The binder covers a largely hydrophobic stretch of helices and adjoining loops on a baseplate J/gp47 family protein from Vibrionaceae. Every structure and outcome here is a computational prediction, and none comes from an assay.

Target sequence: MTDIPKPNFTELADKAGLPLEASEWKATLKEEARKQGSTIANDSQYSPFWRLIETMVIGPTVWLVNRFLVGYVLPNMFVATAKDKWLDLWAWQFNVKRKPSTKAAGQVVIHRAAKQGPAIVVPKGTVIQTDPINGTVYRVILSQDTTLQEHEASTVGKVEAEHEGAAFNLGEGYFHVLTTAVPGISRAVNT

The starting design, a 64-residue minibinder with two helices: SRIERVFRRAREFSDFALRDYLRAIRDLDELFASGDGSREEAVRILERYRRELERKFAELERSL

Backbone model:
Amino acid sequence: MTDIPKPNFTELADKAGLPLEASEWKATLKEEARKQGSTIANDSQYSPFWRLIETMVIGPTVWLVNRFLVGYVLPNMFVATAKDKWLDLWAWQFNVKRKPSTKAAGQVVIHRAAKQGPAIVVPKGTVIQTDPINGTVYRVILSQDTTLQEHEASTVGKVEAEHEGAAFNLGEGYFHVLTTAVPGISRAVNT
Amino acid sequence: SRIERVFRRAREFSDFALRDYLRAIRDLDELFASGDGSREEAVRILERYRRELERKFAELERSL
Repeated sequence: MTDIPKPNFTELADKAGLPLEASEWKATLKEEARKQGSTIANDSQYSPFWRLIETMVIGPTVWLVNRFLVGYVLPNMFVATAKDKWLDLWAWQFNVKRKPSTKAAGQVVIHRAAKQGPAIVVPKGTVIQTDPINGTVYRVILSQDTTLQEHEASTVGKVEAEHEGAAFNLGEGYFHVLTTAVPGISRAVNT
Repeated sequence: SRIERVFRRAREFSDFALRDYLRAIRDLDELFASGDGSREEAVRILERYRRELERKFAELERSL
């Protein structure tokens, strides 16, 4: 099977100085707002309004920028698979909203406290959470019993977000706080 | 090239959006400085600026 060329949209966008991610847009907007003396940009009590700005303005703007790319570049290139965010941008353009219908899923690495010991079962329902992020704590829940075998220093457990939505798609290491002690376990951290 | 023109239009939209959002933030600052600001009023301000972005998007799209 001949390799299909990957779209170089990110490289082209970087060359043009065009931010493609909401986080890049948010950082730029916050910095410029700080330069103009905005109270909202400089005071953490207004973090709920930054969520409104992200949802109603920054997200749609990033998606509209990507819509130019998908709608007018993609037909001139072979593309093996469109990423989910490109599909969301197409749905948004045609007033078809993609609703999050499931909880985010992921993995955590669970570590033994001792170098060796008996097998440890980490029960389904064990909660791993973040430190507060802008005053909000996010939790993921172990979706099934996970066994750390007798000679394993660590194992991988499957987790599911406490609530529906993409807000739980955080980077590596954000979920690291065990809310209930599990005997024999020193830490759990997402990947 | 046609691809370069698409990226240039996307950059023009992004630049417009940045200026538009900075105005939105200024209006929100004024709203909350008055002491009477509400979430509903903040949403109306953001919706107004979002509609301006959508009009600008359509304008730039037609110019492709």

This design has no reliably modelled position on the target. It is the first parent sequence, the running best from which variants are made and against which they are judged. All replacements are in the binder.

What happens when Arg9 goes to Lys and Tyr21 to Asn? The variant is predicted to improve binding greatly, and it becomes the parent sequence. The binder now settles into a defined position, with Lys9 against the target's Phe68. Asn21 hydrogen-bonds to the target's Trp25 and Thr61 and touches Leu29 and Val57. The smaller side chain may fit where tyrosine cannot, though either replacement could contribute.

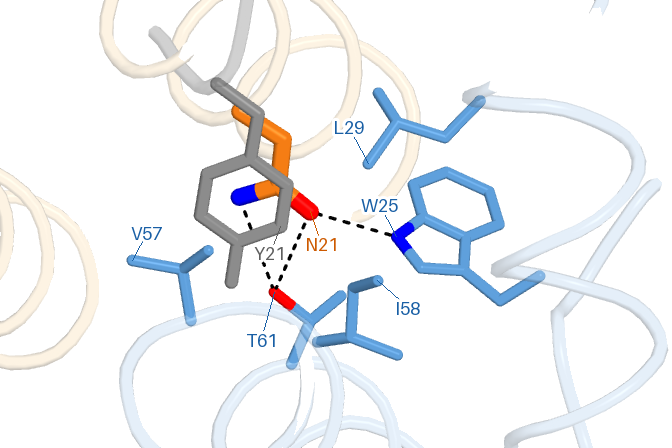
Tyr21 to Asn, with the old side chain gray, the new one orange, and target residues including Trp25, Leu29, Val57 and Thr61 blue. In every panel, a dashed line is a polar contact in that particular model; the text follows the consensus of the predictions, so the two can differ.

How do Ser1 to Asp and Val43 to Glu fare? They are predicted to impair binding. Position 1 makes no lasting contact either way. Glu43 meets the target's Leu52 and Met56, as valine does, but puts a charge against greasy side chains, a plausible cost. The binder's Glu47 and Arg50 also lose touch with Met56.

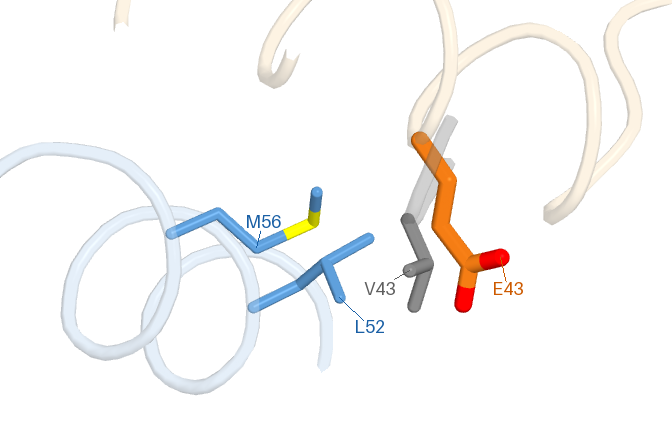
Val43 to Glu beside the target's Leu52 and Met56.

What about Val6 to Tyr with Glu54 to Tyr? The expected result is a stronger binder, and both are carried forward. Val6 touches the target's Tyr72 and Val73, whereas Tyr6 lies against Phe68, Tyr72 and Asn76. Glu54 only grazes the target's Leu64, while Tyr54 rests on it and on Pro60. Both rings probably bury more nonpolar surface.

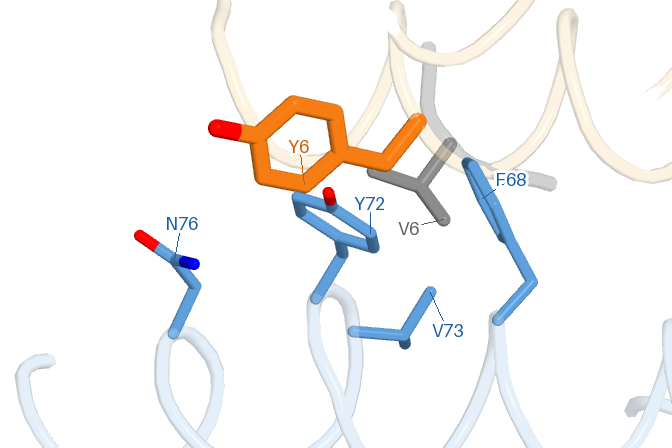
Val6 to Tyr near the target's Phe68, Tyr72, Val73 and Asn76.

Next, what comes of Ala17 to Val, Leu18 to His and Leu64 to Phe? This variant is expected to be a weaker binder. On the target, Val17 adds Val65 to its Thr61 contact, His18 keeps Trp25 and hydrogen-bonds to Glu32, and Phe64 extends beyond Phe68 and Tyr72 to Val73 and Asn76. However, the binder's Ile3, Tyr6 and Phe7 each lose a contact, so the added bulk may displace existing packing.

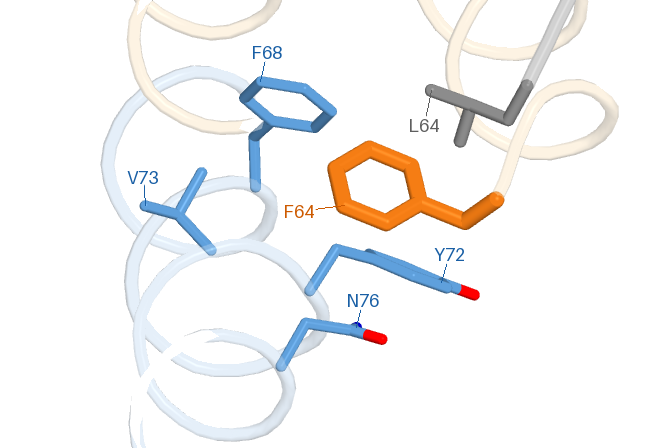
Leu64 to Phe with the target's Phe68, Tyr72, Val73 and Asn76.

What is the effect of Phe32 to Ser and Tyr54 to Lys? Together they are predicted to impair binding severely. Phe32 sits among the target's Ile40, Tyr46 and Phe49, but serine keeps only Phe49. Lys54 gives up the target's Pro60 and scarcely reaches Leu64. Stripping rings from both hydrophobic patches likely explains the drop.

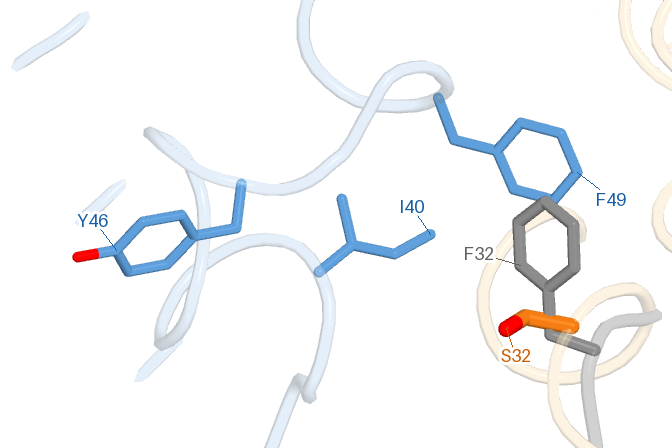
Phe32 to Ser beside the target's Ile40, Tyr46 and Phe49.

Where do Phe7 to Leu and Asn21 to His lead? They yield what is expected to be a weaker binder. Leu7 keeps the target's Val73 and trades Leu18 for Leu12 and Ala16. His21 retains the hydrogen bond to the target's Trp25 and adds others to Thr61 and the Val57 backbone. The binder's Lys9 and Phe57 lose contacts, but the cause of the decline is unclear.

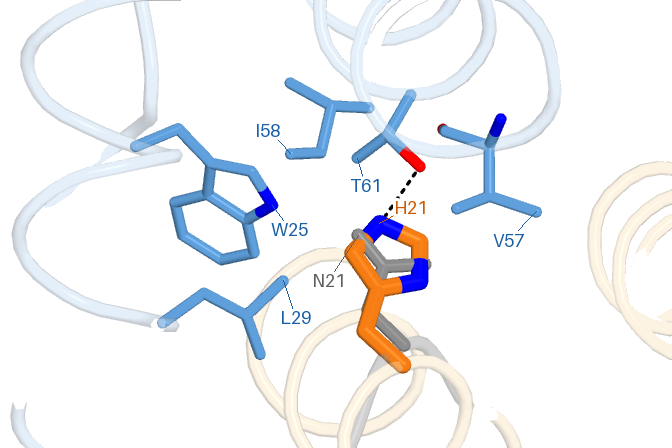
Asn21 to His among the target's Trp25, Leu29, Val57 and Thr61.

And if Phe7 to Leu comes with Asn21 to Ile? Predicted binding is about unchanged, so the parent sequence stays. Leu7 touches the target's Leu12 and Val73. Ile21 cannot hydrogen-bond to Trp25, but nestles against the target's Leu29, Val57 and Ile58. That bond therefore seems dispensable, and histidine looks the likelier liability in the previous variant.

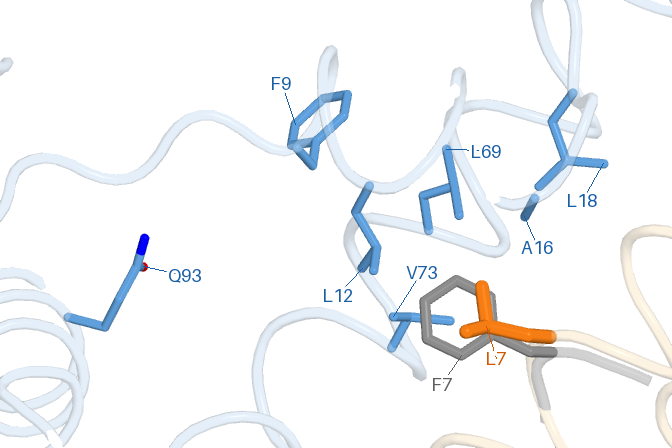
Phe7 to Leu near the target's Leu12, Ala16, Leu18 and Val73.

What follows from Phe7 to His and Phe57 to Leu? A far weaker binder is expected, with no dependable placement on the target. In the parent sequence, Phe7 touches the target's Leu18 and Val73, and Phe57 spans Leu64, Arg67 and Phe68. A polar ring at the first site or a smaller side chain at the second could be responsible.

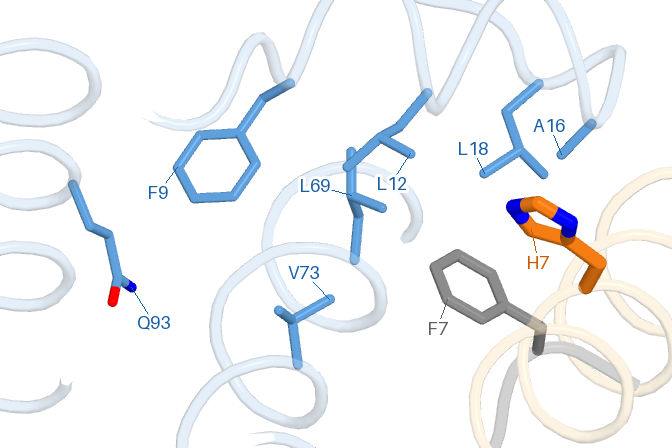
Phe7 to His with the target's Leu12, Leu18 and Val73.

How does the binder respond to Glu4 to Asp, Arg11 to Gly and Ala17 to Ser? Predicted binding holds roughly level, and none is kept. Asp4 loses the contact with the target's Trp92, Gly11 gives up a hydrogen bond to the backbone of the target's Ala16, and Ser17 still touches Thr61. The lost contacts appear to matter little.

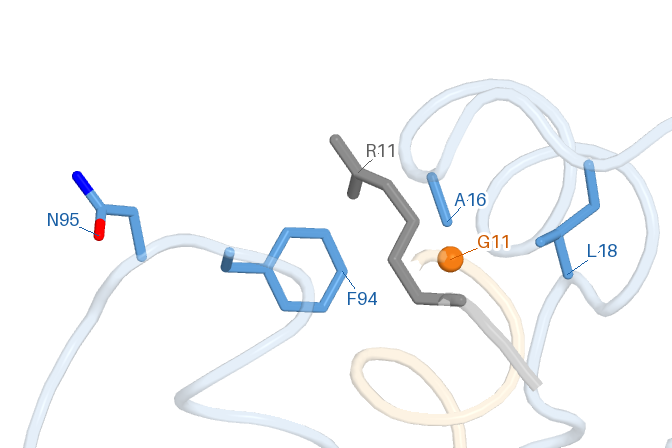
Arg11 to Gly near the target's Ala16 and Leu18.

What of Glu4 to Leu with Asn21 to Tyr? The pair is predicted to impair binding sharply, and the binder's position becomes uncertain. The parent's Glu4 touches the target's Trp92, and Asn21 fits among Trp25, Leu29 and Val57. Since the starting design also carries Tyr21 and lacks a settled position, crowding here is the likelier cause, although Leu4 is not cleared.

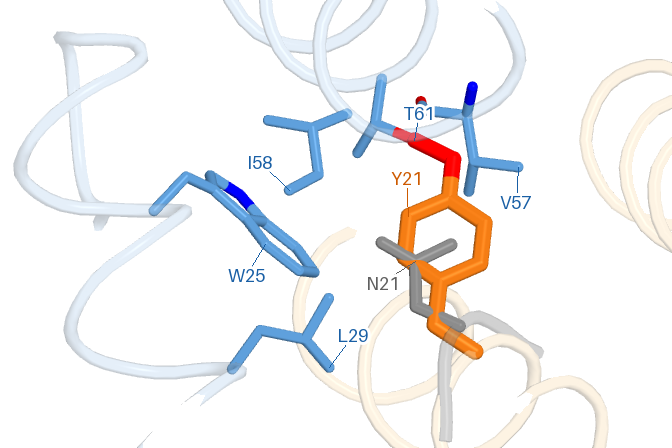
Asn21 to Tyr among the target's Trp25, Leu29, Val57 and Thr61.

What do Phe7 to Tyr and Tyr49 to Leu do? The variant is expected to be a much weaker binder, with no trustworthy model of its contacts. The original Tyr49 only brushes the target's Val57, whereas Phe7 lies against Leu18 and Val73. A hydroxyl may be unwelcome in that nonpolar spot, though Leu49 could also be at fault.

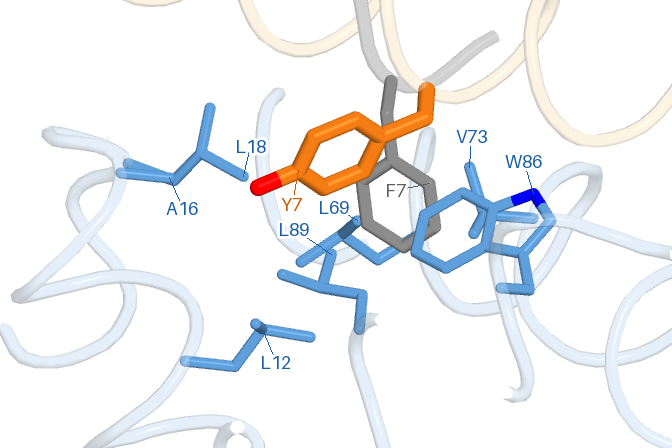
Phe7 to Tyr near the target's Leu12, Leu18 and Val73.

How about Phe7 to Leu with Tyr49 to His? Little changes in predicted binding, and the parent sequence stands. Leu7 loses the target's Leu18 but holds Val73, while His49 skims Val57 as tyrosine does. Position 7 evidently can do without a ring.

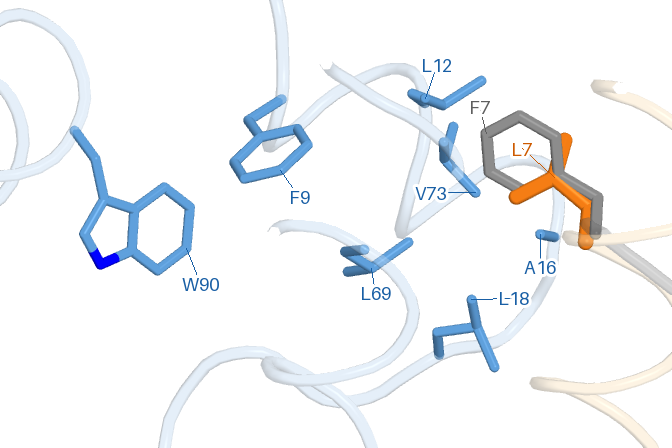
Phe7 to Leu beside the target's Leu12, Leu18 and Val73.

What results from Phe7 to Ile, Val43 to Ala and Phe57 to Tyr? The combination is predicted to improve binding and becomes the parent sequence. Ile7 keeps the target's Val73 and exchanges Leu18 for Leu12, while Ala43 largely withdraws from Leu52 and Met56. Tyr57 still rests on the target's Leu64 and Phe68, and now hydrogen-bonds to Arg67 and the Phe68 backbone. Those bonds may help, but no replacement is tested alone.

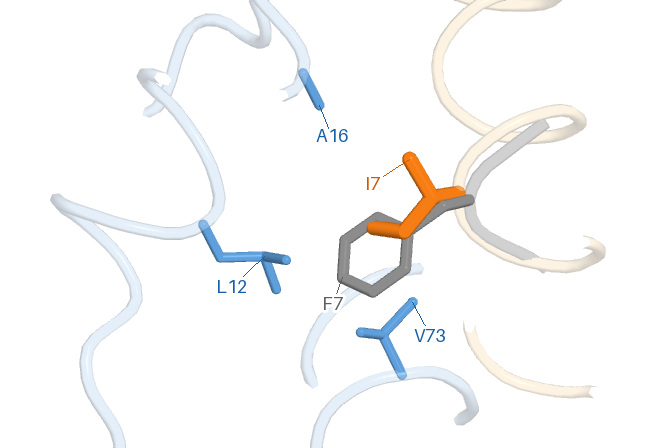
Phe7 to Ile, with the old binder laid onto the new pose, near the target's Leu12, Ala16 and Val73.

What happens with Tyr6 to Val and Arg39 to Leu? A weaker binder is expected. Val6 keeps the target's Tyr72 but swaps Phe68 for Val73, and the binder's Tyr57 loses its hydrogen bonds. Leu39 adds the target's Phe49 to its Leu52 contact. The result fits the earlier gain with Tyr6, suggesting that this ring supports the packing around it.

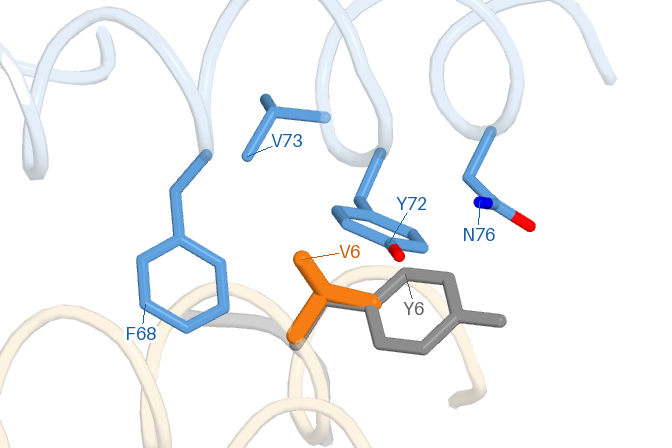
Tyr6 to Val with the target's Phe68, Tyr72, Val73 and Asn76.

What is the outcome of Phe16 to Trp, Ser34 to Ala and Gly37 to Tyr? Predicted binding stays much the same, so they are not adopted. Positions 16 and 34 make no stable target contact before or after. Tyr37 newly reaches the target's Tyr46, but losses elsewhere, including the bond from the binder's Tyr57 to Arg67, may offset this.

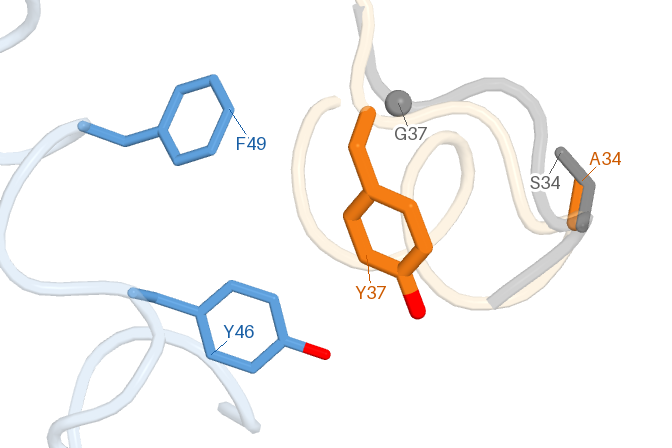
Gly37 to Tyr and Ser34 to Ala, with the target's Tyr46 and Phe49.

The best design overall carries Tyr6, Ile7, Lys9, Asn21, Ala43, Tyr54 and Tyr57. It has a confidently modelled interface and is expected to be a far stronger binder than the start.

Final sequence: SRIERYIRKAREFSDFALRDNLRAIRDLDELFASGDGSREEAARILERYRRELYRKYAELERSL

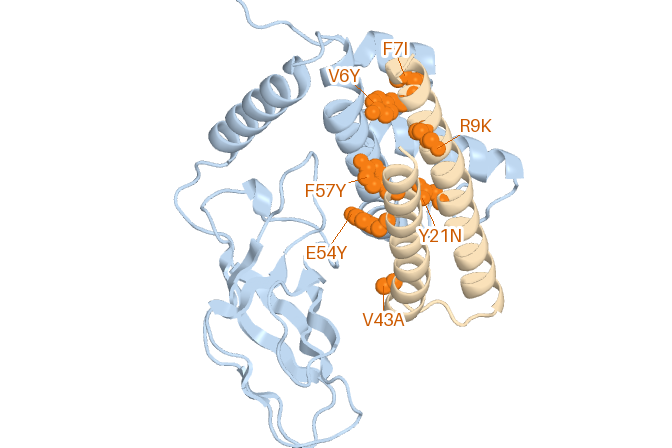
The final complex, with the target pale blue, the binder pale orange and side chains that differ from the start as orange spheres.

The predictions favor a binder that lays aromatic rings along this surface: Tyr6 on the target's Phe68 and Tyr72, Phe32 among Ile40, Tyr46 and Phe49, Tyr54 on Pro60 and Leu64, and Tyr57 on Leu64 and Phe68 with hydrogen bonds nearby. Binder position 7 suits a nonpolar side chain against the target's Val73, and position 21 a compact one, such as asparagine or isoleucine, beside Leu29 and Val57. Polar anchors, never varied here, run from the binder's Asp29 to the target's Ser38 loop and from its Glu61 to Arg67 and Tyr72.

Because replacements always come in groups, the cautions are inferences. The predictions disfavor histidine or tyrosine at binder positions 7 and 21, glutamate at 43, loss of the rings at 6, 32, 54 and 57, and added bulk that gains contacts at its neighbors' expense.